# Reading a nanobody interface on a Brix domain protein

A phenylalanine on a strand of the target, the Brix domain-containing protein from Ignisphaera aggregans, sits at the center of this site, flanked by helical leucines, with arginines at the rim. The binder is a 124-residue nanobody. All structures and binding outcomes here are computed, and none has been tested by experiment.

Target: MSKVIITTSRRPTKTSRKFVKILSMIIPNSLKITRGKYTINSLLLQALDLNAEKIIIVRNKKGNPGYIDVYSVDIANFTLSKLCNIKICGYKLVEDYKHIPINNQIILLEDNLSRIDLDEYTLTCIFKCFNINIVSSKFLCKDRNVLEVYIEKVNKNINNIYELSFKDCKGSLKGMVLKICPTKTIK

Starting nanobody: QVQLQESGGGLVQAGGSLRLSCAASEHLTGFALLGWFRQAPGKEREFVAAITSSSGAAYYADSVKGRFTISRDNAKRTQYLQMSSLKPEDTAVYYCAALEIDEDEDQITVKTYWGQGTQVTVSS

Structure prediction before any mutation:
């Protein structure tokens, strides 16, 4: 499981800081870093020091979390590459959103994957962002803390809006429900 | 544009020392990281050391920790790799590198610059 740094863009809002905190509790093997006045150079140095392979930056739109940018740290080529981004249309914190089990693994049931009508670039970006494992059953719930992700289309007509939600092994909703608005072209 | 020029390579006996230099055509403080990589024949290029241009914090590959020291002199626009206790497995072409990162309106642009390389040969 690759280590991931999660932070905000510069000049974060109170809302975006809270969003990033919750996101860091959902994403496995992640560490939230307070952006403050750190440059991207400082973030890269911290990623190298922590052996992090990814940096996730949440950017604002009109004071709210608007985008999740996923970067790969490639020390072998001495570079930082933007892998993808996810456009955020909204989110809702669940009741008791602060209590997410440590050492989460995020799974997506194979049967549910086949039902997702989402473009390949956005789906791949979600997998890279959340380190999702595709599994055939909830067997892992027997002896470890696991979050199951659900990806569901909100409006099936002309709008491409999806909700991401995370449930523990007891079916309890954790952290937040994230509403995304995929762009059709990533590259 | 940005040009990096290595010097100081050569032939040295095992246990010996060598100092590589890399002169840059630009101020080092404009780069996020400065670094050294090496490539032995038939192998992929591998990371050796990196240093921040600003604070001077350094990071090393496990294979060179304790033997190599990276440094920079911002006034001379030069980074250095001091190699000590050299082993035959350190034989490689050594490349200096500089990483430029620009963040404009939340857009991040990355550019990596490489030198032409300098040969280091460690005889047993």
């Amino acid at each position: 499981m690759s280590k991931v740094i999660i932070t905000t863009s510069r000049r974060p809002t109170k809302t975006s800081r809270k969003f990033v905190k919750i996101l860091s509790m959902i994403i496995p093997n992640s560490l939230k870093i307070t952006r403050g006045k750190y440059t991207i150079n400082s973030l890269l140095l911290q990623a190298l020091d922590l052996n992090a392979e990814k940096i996730i930056i949440v950017r604002n739109k009109k004071g709210n979390p608007g985008y999740i940018d996923v970067y790969s740290v490639d020390i072998a080529n001495f570079t930082l590459s933007k892998l993808c981004n996810i456009k955020i249309c909204g989110y809702k914190l669940v009741e008791d959103y602060k209590h997410i089990p440590i050492n989460n693994q995020i799974i997506l049931l194979e049967d549910n994957l086949s039902r997702i009508d989402l473009d390949e670039y956005t789906l791949t970006c979600i997998f890279k962002c959340f380190n999702i494992n595709i599994v055939s059953s909830k067997f892992l719930c027997k002896d470890r803390n696991v979050l199951e992700v659900y990806i569901e289309k909100v409006n099936k007509n002309i709008n491409n809006i999806y909700e991401l939600s995370f449930k523990d092994c007891k079916g309890s909703l954790k952290g937040m429900v994230l509403k995304i608005c995929p762009t059709k072209t990533i590259k | 544009q940005v040009q990096l020029q290595e010097s100081g390579g050569g032939l040295v006996q095992a246990g010996g020392s060598l100092r590589l230099s890399c002169a840059a055509s630009e101020h080092l403080t404009g780069f996020a990281l400065l670094g050294w990589f090496r490539q032995a024949p038939g192998k992929e290029r591998e990371f050796v050391a990196a240093i921040t241009s600003s604070s001077g914090a350094a990071y090393y590959a496990d294979s060179v920790k304790g033997r190599f020291t990276i440094s920079r002199d911002n006034a001379k626009r030069t980074q250095y790799l001091q190699m000590s206790s050299l082993k035959p497995e350190d034989t490689a072409v050594y490349y200096c590198a500089a990483l430029e990162i620009d963040e404009d309106e939340d857009q991040i642009t990355v550019k990596t610059y490489w030198g032409q390389g300098t040969q280091v040969t460690v005889s047993s």

Numbering runs sequentially along each chain, with no antibody scheme. That phenylalanine is the target's F78, initially surrounded by the binder's L33, F37, A97, L99, T112 and W114. Each round makes substitutions in the working design, the best nanobody so far, and is judged against it.

## Round 1

Q: What's the predicted binding verdict on L33Y+I101H?

A: Unfavorable: much weaker binding is predicted, so neither is kept. L33 in CDR1 lies against the target's L44, L45 and F78, and I101 in CDR3 against its I40. The variant cannot be placed reliably. More polar rings may fit these greasy surfaces poorly, though either substitution could be responsible.

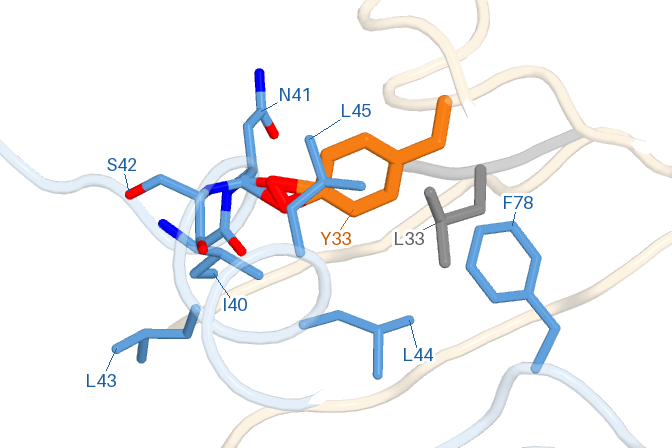
L33Y near the target's L44, L45 and F78, with the old side chain gray, the new one orange and target residues blue. Here and below, any dashes link polar atoms that lie close in one sampled model; the discussion ignores those that don't recur across predictions.

## Round 2

Q: How is the thermodynamic favorability of binding affected by L33W+D106Y+T112N?

A: It is predicted to fall sharply, and all are dropped. No dependable complex emerges. In CDR3, D106 originally touches the target's R59, while T112 rests on the target's F78 and hydrogen-bonds to its backbone. Crowding by another large ring at binder position 33 is plausible but not isolated.

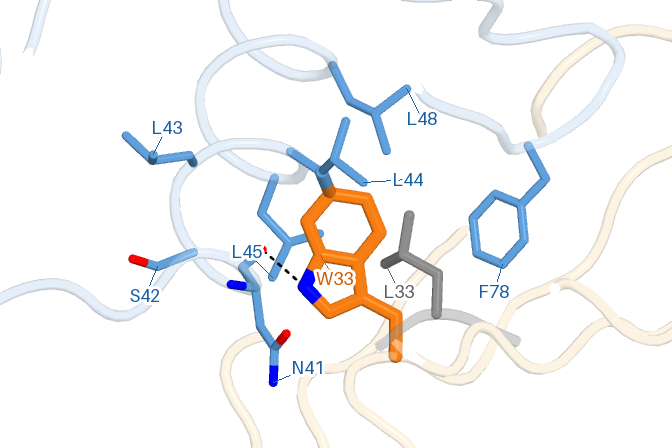
L33W near the target's L44, L45, L48 and F78.

## Round 3

Q: Is L34F+A57G bad news for binding?

A: No, the prediction is good news, and this becomes the working design. Position 34 in CDR1 only grazes the target's F78 with either residue, and G57 in CDR2 newly brushes its L45. Elsewhere, binder F31 gains the target's T39 and F47 its L48. Binder A32 trades packing on the target's N41 for a backbone hydrogen bond, while D106 leaves the target's R59. The benefit may be indirect, through loop positioning.

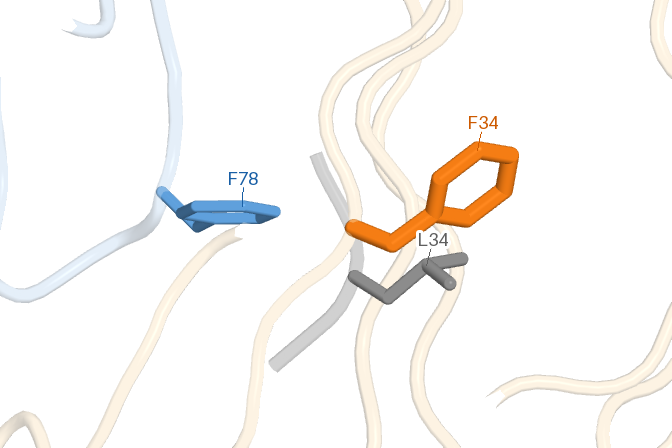
L34F beside the target's F78.

## Round 4

Q: Is binding to the target preserved in the F31E variant?

A: Preserved and improved, by prediction, so E31 is carried forward. The CDR1 phenylalanine lies against the target's R10, T39 and N41. Glutamate keeps the T39 contact and hydrogen-bonds to the backbone of the target's I40. A carboxylate probably suits this polar, positively charged edge better than a hydrophobic ring.

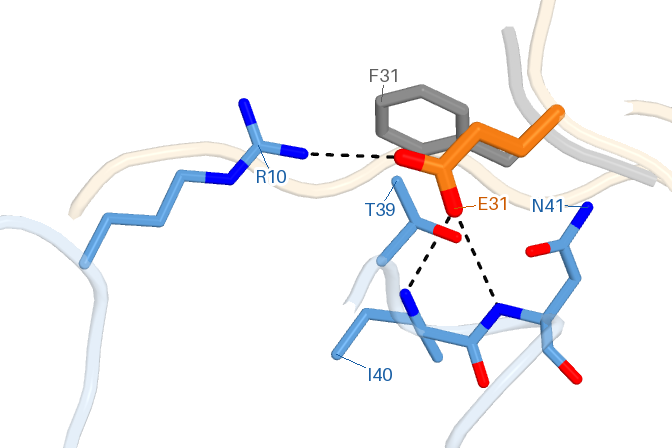
F31E among the target's R10, T39, I40 and N41.

## Round 5

Q: Could F34L weaken the interaction with the target?

A: Unlikely; predicted binding stays similar, and F34 remains. Both side chains merely skim the target's F78, although binder S54 loses a hydrogen bond to the target's N41. The ring at position 34 seems to add little.

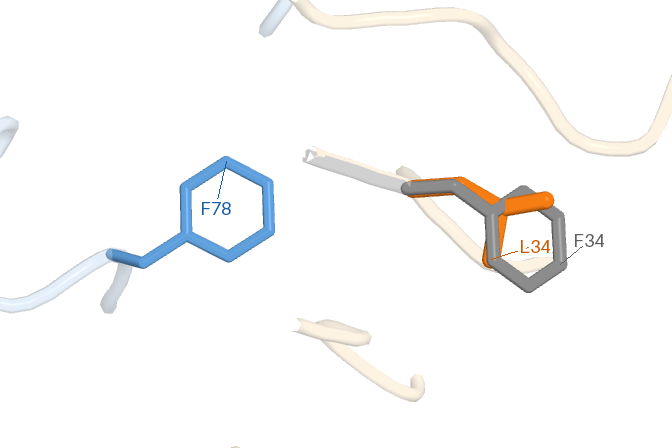
F34L beside the target's F78.

## Round 6

Q: Will the target be bound less tightly after L99R?

A: Yes, far less tightly in the prediction, so L99 stays. This CDR3 leucine nestles against the target's F78 and T79, and arginine leaves no credible binding arrangement. A long, charged side chain is probably hard to accommodate in the hydrophobic center.

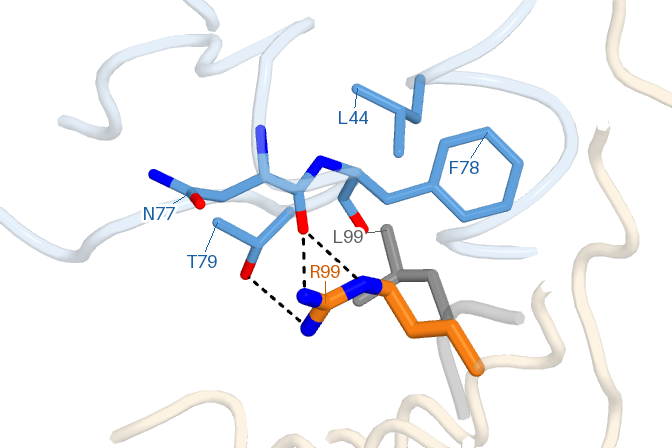
L99R near the target's L44, N77, F78 and T79.

## Round 7

Q: What's the predicted binding verdict on G57A+D102R+V110S?

A: Favorable: stronger binding is predicted, and all three enter the working design. In CDR3, V110 leans on the target's L80, whereas serine hydrogen-bonds to that residue's backbone. A small polar group may suit this strand edge. The restored A57 still only brushes the target's L45, and CDR3 position 102 has no lasting contact before or after. The new bond is an appealing explanation, but it is not tested alone.

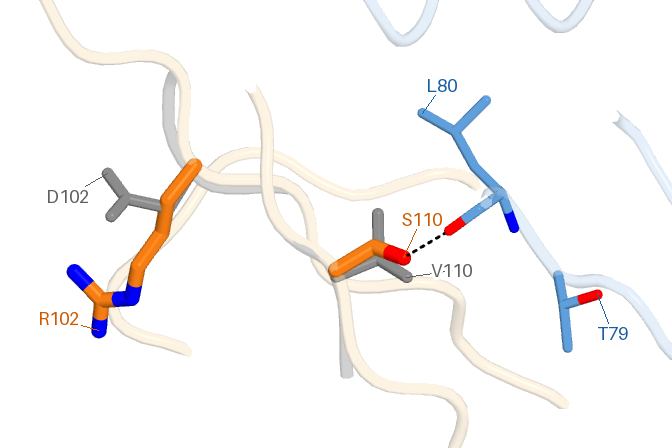
V110S and D102R, with the target's T79 and L80.

## Round 8

Q: How is the thermodynamic favorability of binding affected by S53L+L99W+I108A?

A: It drops steeply in the model, and the set is discarded. W99 keeps leucine's contacts with the target's L44, F78 and T79, adding L80 and a bond to the F78 backbone. Binder Y59 also bonds to the target's L48 backbone. However, A108 in CDR3 no longer reaches the target's I40, and L53 in CDR2 loses serine's bond to its N41. Binder I101 leaves that N41 too, and E103 loses its salt bridge to the target's R10. Extra central bulk may not repay these losses.

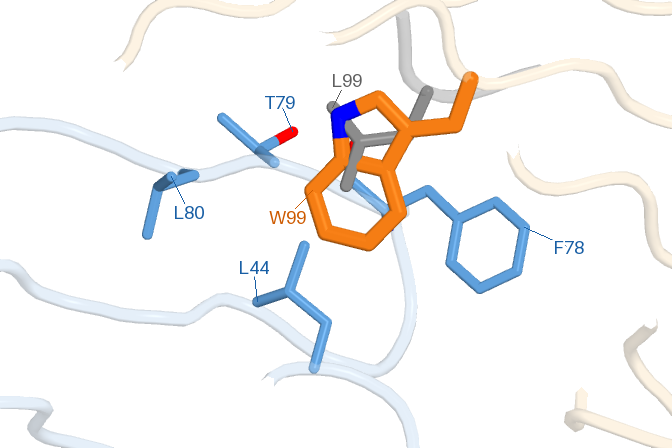
L99W against the target's L44, F78, T79 and L80.

## Round 9

Q: Is I108V bad news for binding?

A: Neither good nor bad, as predicted, so I108 stays. Like isoleucine, valine sits against the target's I40 and Y71 and makes a backbone hydrogen bond to Y71. A slightly shorter branched side chain apparently suffices.

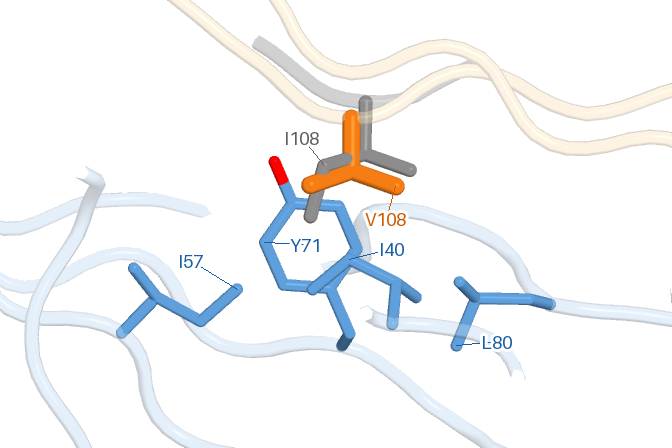
I108V among the target's I40, I57, Y71 and L80.

## Round 10

Q: Is binding preserved in the S53L+E100D variant?

A: Yes, predicted binding is essentially preserved, and the working design is unchanged. L53 gives up serine's hydrogen bond and hardly meets the target's N41. CDR3 position 100 has no persistent contact with either acid. Binder E31 gains a salt bridge to the target's R10, which may compensate.

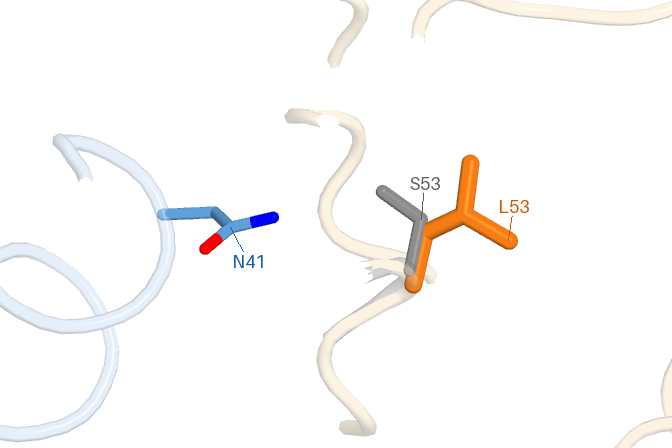
S53L beside the target's N41.

## Round 11

Q: Could G35I+T52R+D106S weaken the interaction?

A: Yes, a large weakening is predicted, and none is kept. Beforehand, G35 in CDR1 grazes the target's F78, T52 in CDR2 fits against its N41 and L45, and D106's backbone bonds to its R59. The variant has no reliable placement. Enlarging binder positions 35 and 52 could crowd the interface, but the cause is unresolved.

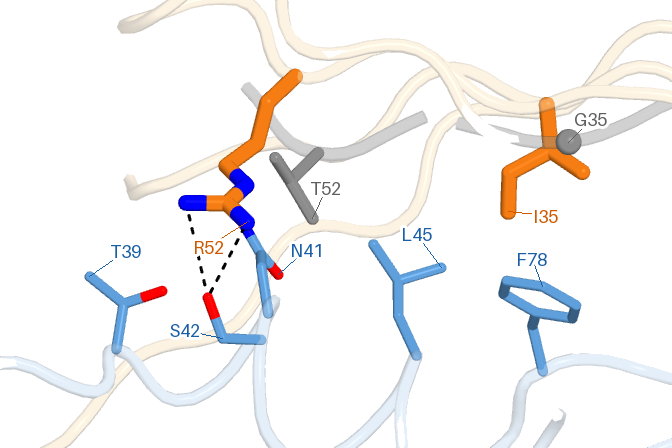
T52R and G35I near the target's N41, S42, L45 and F78.

## Round 12

Q: Will the target be bound less tightly after A50I+S53D+D106Y?

A: No, about equally tightly by prediction, so the working design stands. In CDR2, A50 only skims the target's L45 and L48, while isoleucine settles against its L48 and F78. Binder L33 gains the target's N41 and L44, but F47 loses its L48, perhaps an even trade. D53 retains the bond to the target's N41. Y106 retains the bond to its R59, which uses the binder's backbone and so needs no particular side chain.

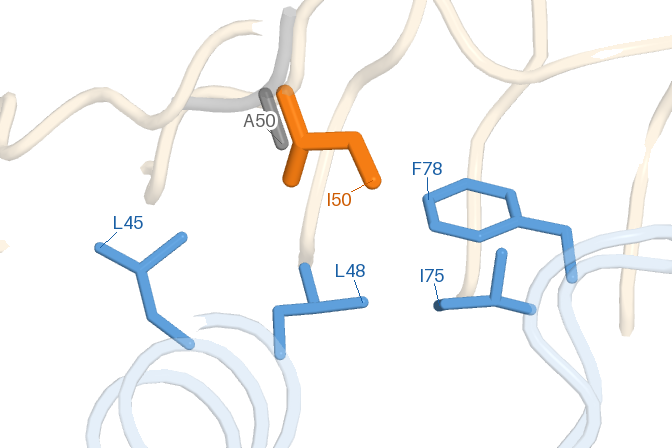
A50I near the target's L45, L48, I75 and F78.

## Round 13

Q: What's the predicted binding verdict on T52S+S53D+L99Y?

A: Unfavorable: predicted binding is much weaker, and the set is dropped. S52 loses threonine's packing on the target's N41 and L45, while D53 still bonds to N41. Y99 keeps leucine's contacts and bonds to the target's L80 backbone. Binder S110 loses its own bond there, I108 its bond to the target's Y71, and I101 its contact with the target's L44. Despite new packing by binder L33, F37 and A50, the larger ring may displace CDR3, though T52S could also contribute.

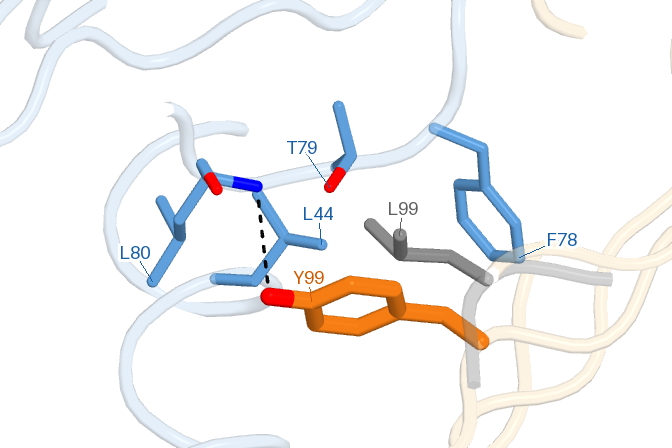
L99Y against the target's L44, F78, T79 and L80.

## Round 14

Q: How is the thermodynamic favorability of binding affected by F34L in the present working design?

A: It is essentially unaffected in the model, and F34 is retained. Either residue makes only glancing contact with the target's F78. This time binder S53 loses its bond to the target's N41, at no apparent cost.

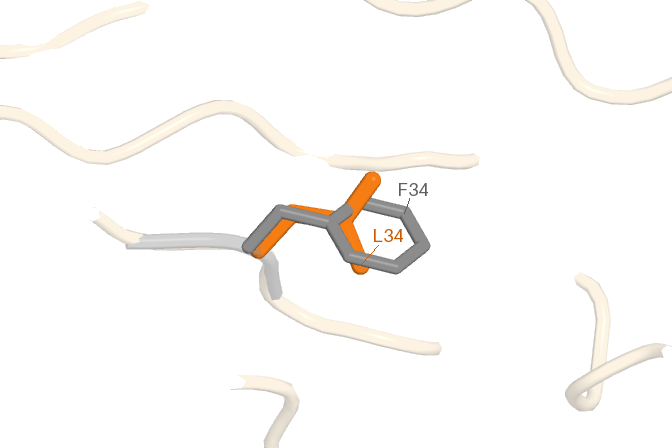
F34L, with no target residue close enough to be drawn.

## Round 15

Q: Is S53L+I108V bad news for binding?

A: The prediction is neither good nor bad, and neither is adopted. V108 preserves the contacts with the target's I40 and Y71, while L53 loses touch with its N41. No compensating contact appears, suggesting that the serine's bond is dispensable.

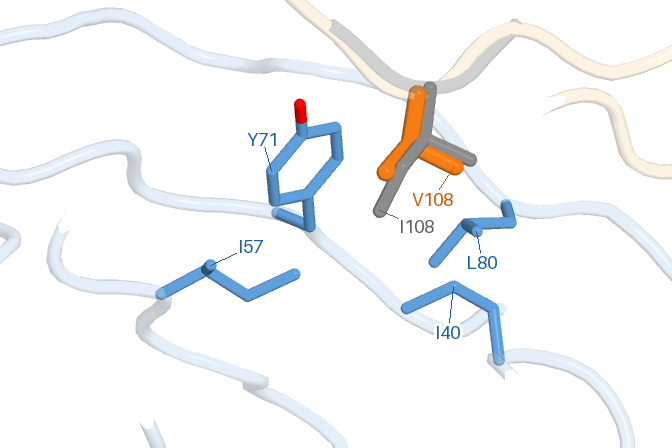
I108V with the target's I40, I57, Y71 and L80.

## Round 16

Q: Is binding preserved in the G35A+I108F+S110N variant?

A: No, predicted binding is greatly reduced, so all are discarded. A35 presses on the target's F78, which glycine only grazes, and N110 keeps the bond to its L80 backbone. F108 lies against the target's Y71 and L80, losing I40 and the backbone bond to Y71. Binder S53's bond to the target's N41 also goes. A poorly fitting ring at 108 is one possible cause, and crowding at 35 another.

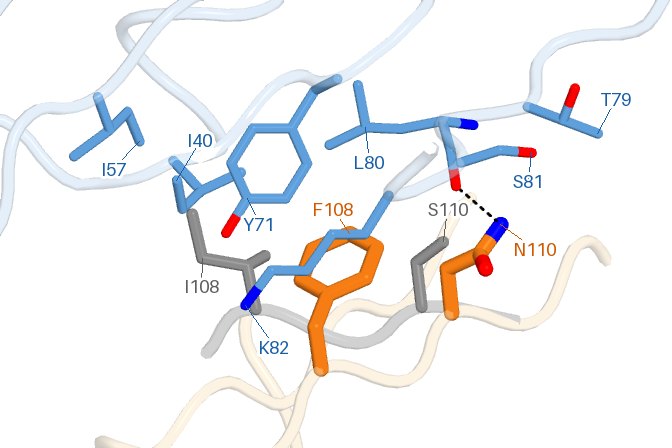
I108F and S110N near the target's I40, Y71, T79 and L80.

## Round 17

Q: Could E31I+D106L+I108V weaken the interaction?

A: Yes, weaker binding is predicted, and the working design stays. I31 exchanges glutamate's contact with the target's T39 for a backbone bond to its N41. Binder A32 loses its own bond to that asparagine and simply rests there, while T52 loses its packing on it. Binder L33 gains the target's L44 and L48 as F47 leaves L48. L106 and V108 keep their backbone bonds, and V108 adds the target's L80. Since I108V alone is neutral, and position 106 tolerates tyrosine in round 12, losing glutamate is the likeliest cause.

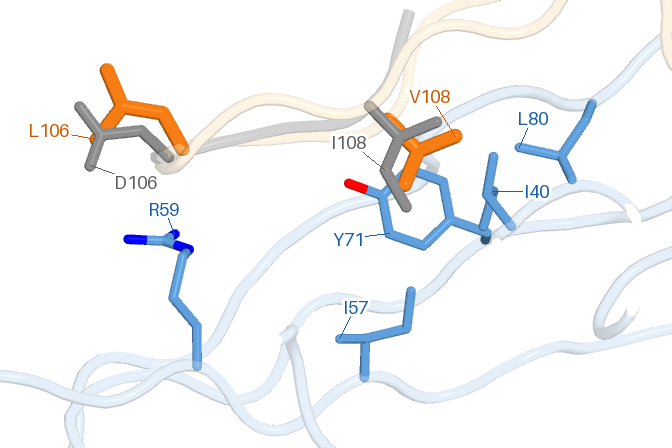
I108V and D106L near the target's I40, R59, Y71 and L80.

## The resulting design

The best design comes from round 7 and differs from the start by F31E+L34F+D102R+V110S. Its modelled interface is confident, and its predicted binding is far better than the starting nanobody's.

Final sequence: QVQLQESGGGLVQAGGSLRLSCAASEHLTGEALFGWFRQAPGKEREFVAAITSSSGAAYYADSVKGRFTISRDNAKRTQYLQMSSLKPEDTAVYYCAALEIREDEDQITSKTYWGQGTQVTVSS

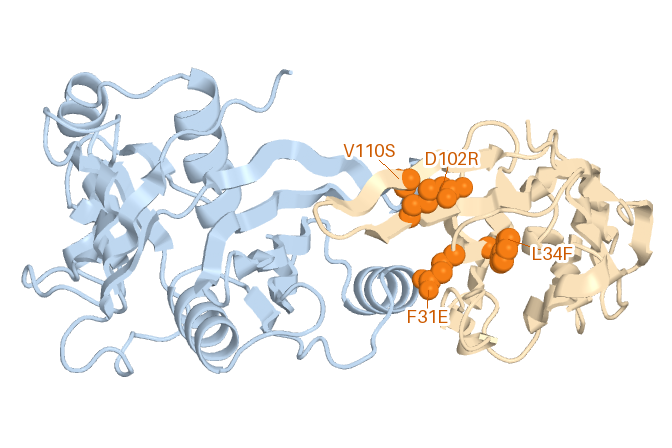
The whole complex, with the target pale blue, the binder pale orange and side chains that differ from the start as orange spheres.

## What this target wants

The predictions favor a hydrophobic collar around the target's F78, formed by binder L33, F37, A97, L99, T112 and W114. Leucine is the safest choice at 33 and 99. Every larger replacement there accompanies a steep predicted loss, although only L99R is tested alone.

Along the target's strands, the predictions favor hydrogen bonds involving the backbone: binder 106 to R59, 108 to Y71, S110 to L80 and T112 to F78. Position 108 suits isoleucine or valine, which reach both I40 and Y71 on the target. At the polar rim, they favor glutamate at binder 31, near the target's T39 and R10, and retain E103, paired with its R10 and R35. Binder T52, Y59 and I101 cover the target's helical face.

Binder positions 34 and 53 appear tolerant of the residues tried. The predictions argue against charge or extra bulk at 99 and a hydrophobic residue at 31. Less certainly, since these changes come only in combinations, they discourage rings at 33, alanine or phenylalanine at 108, and replacing G35 or T52.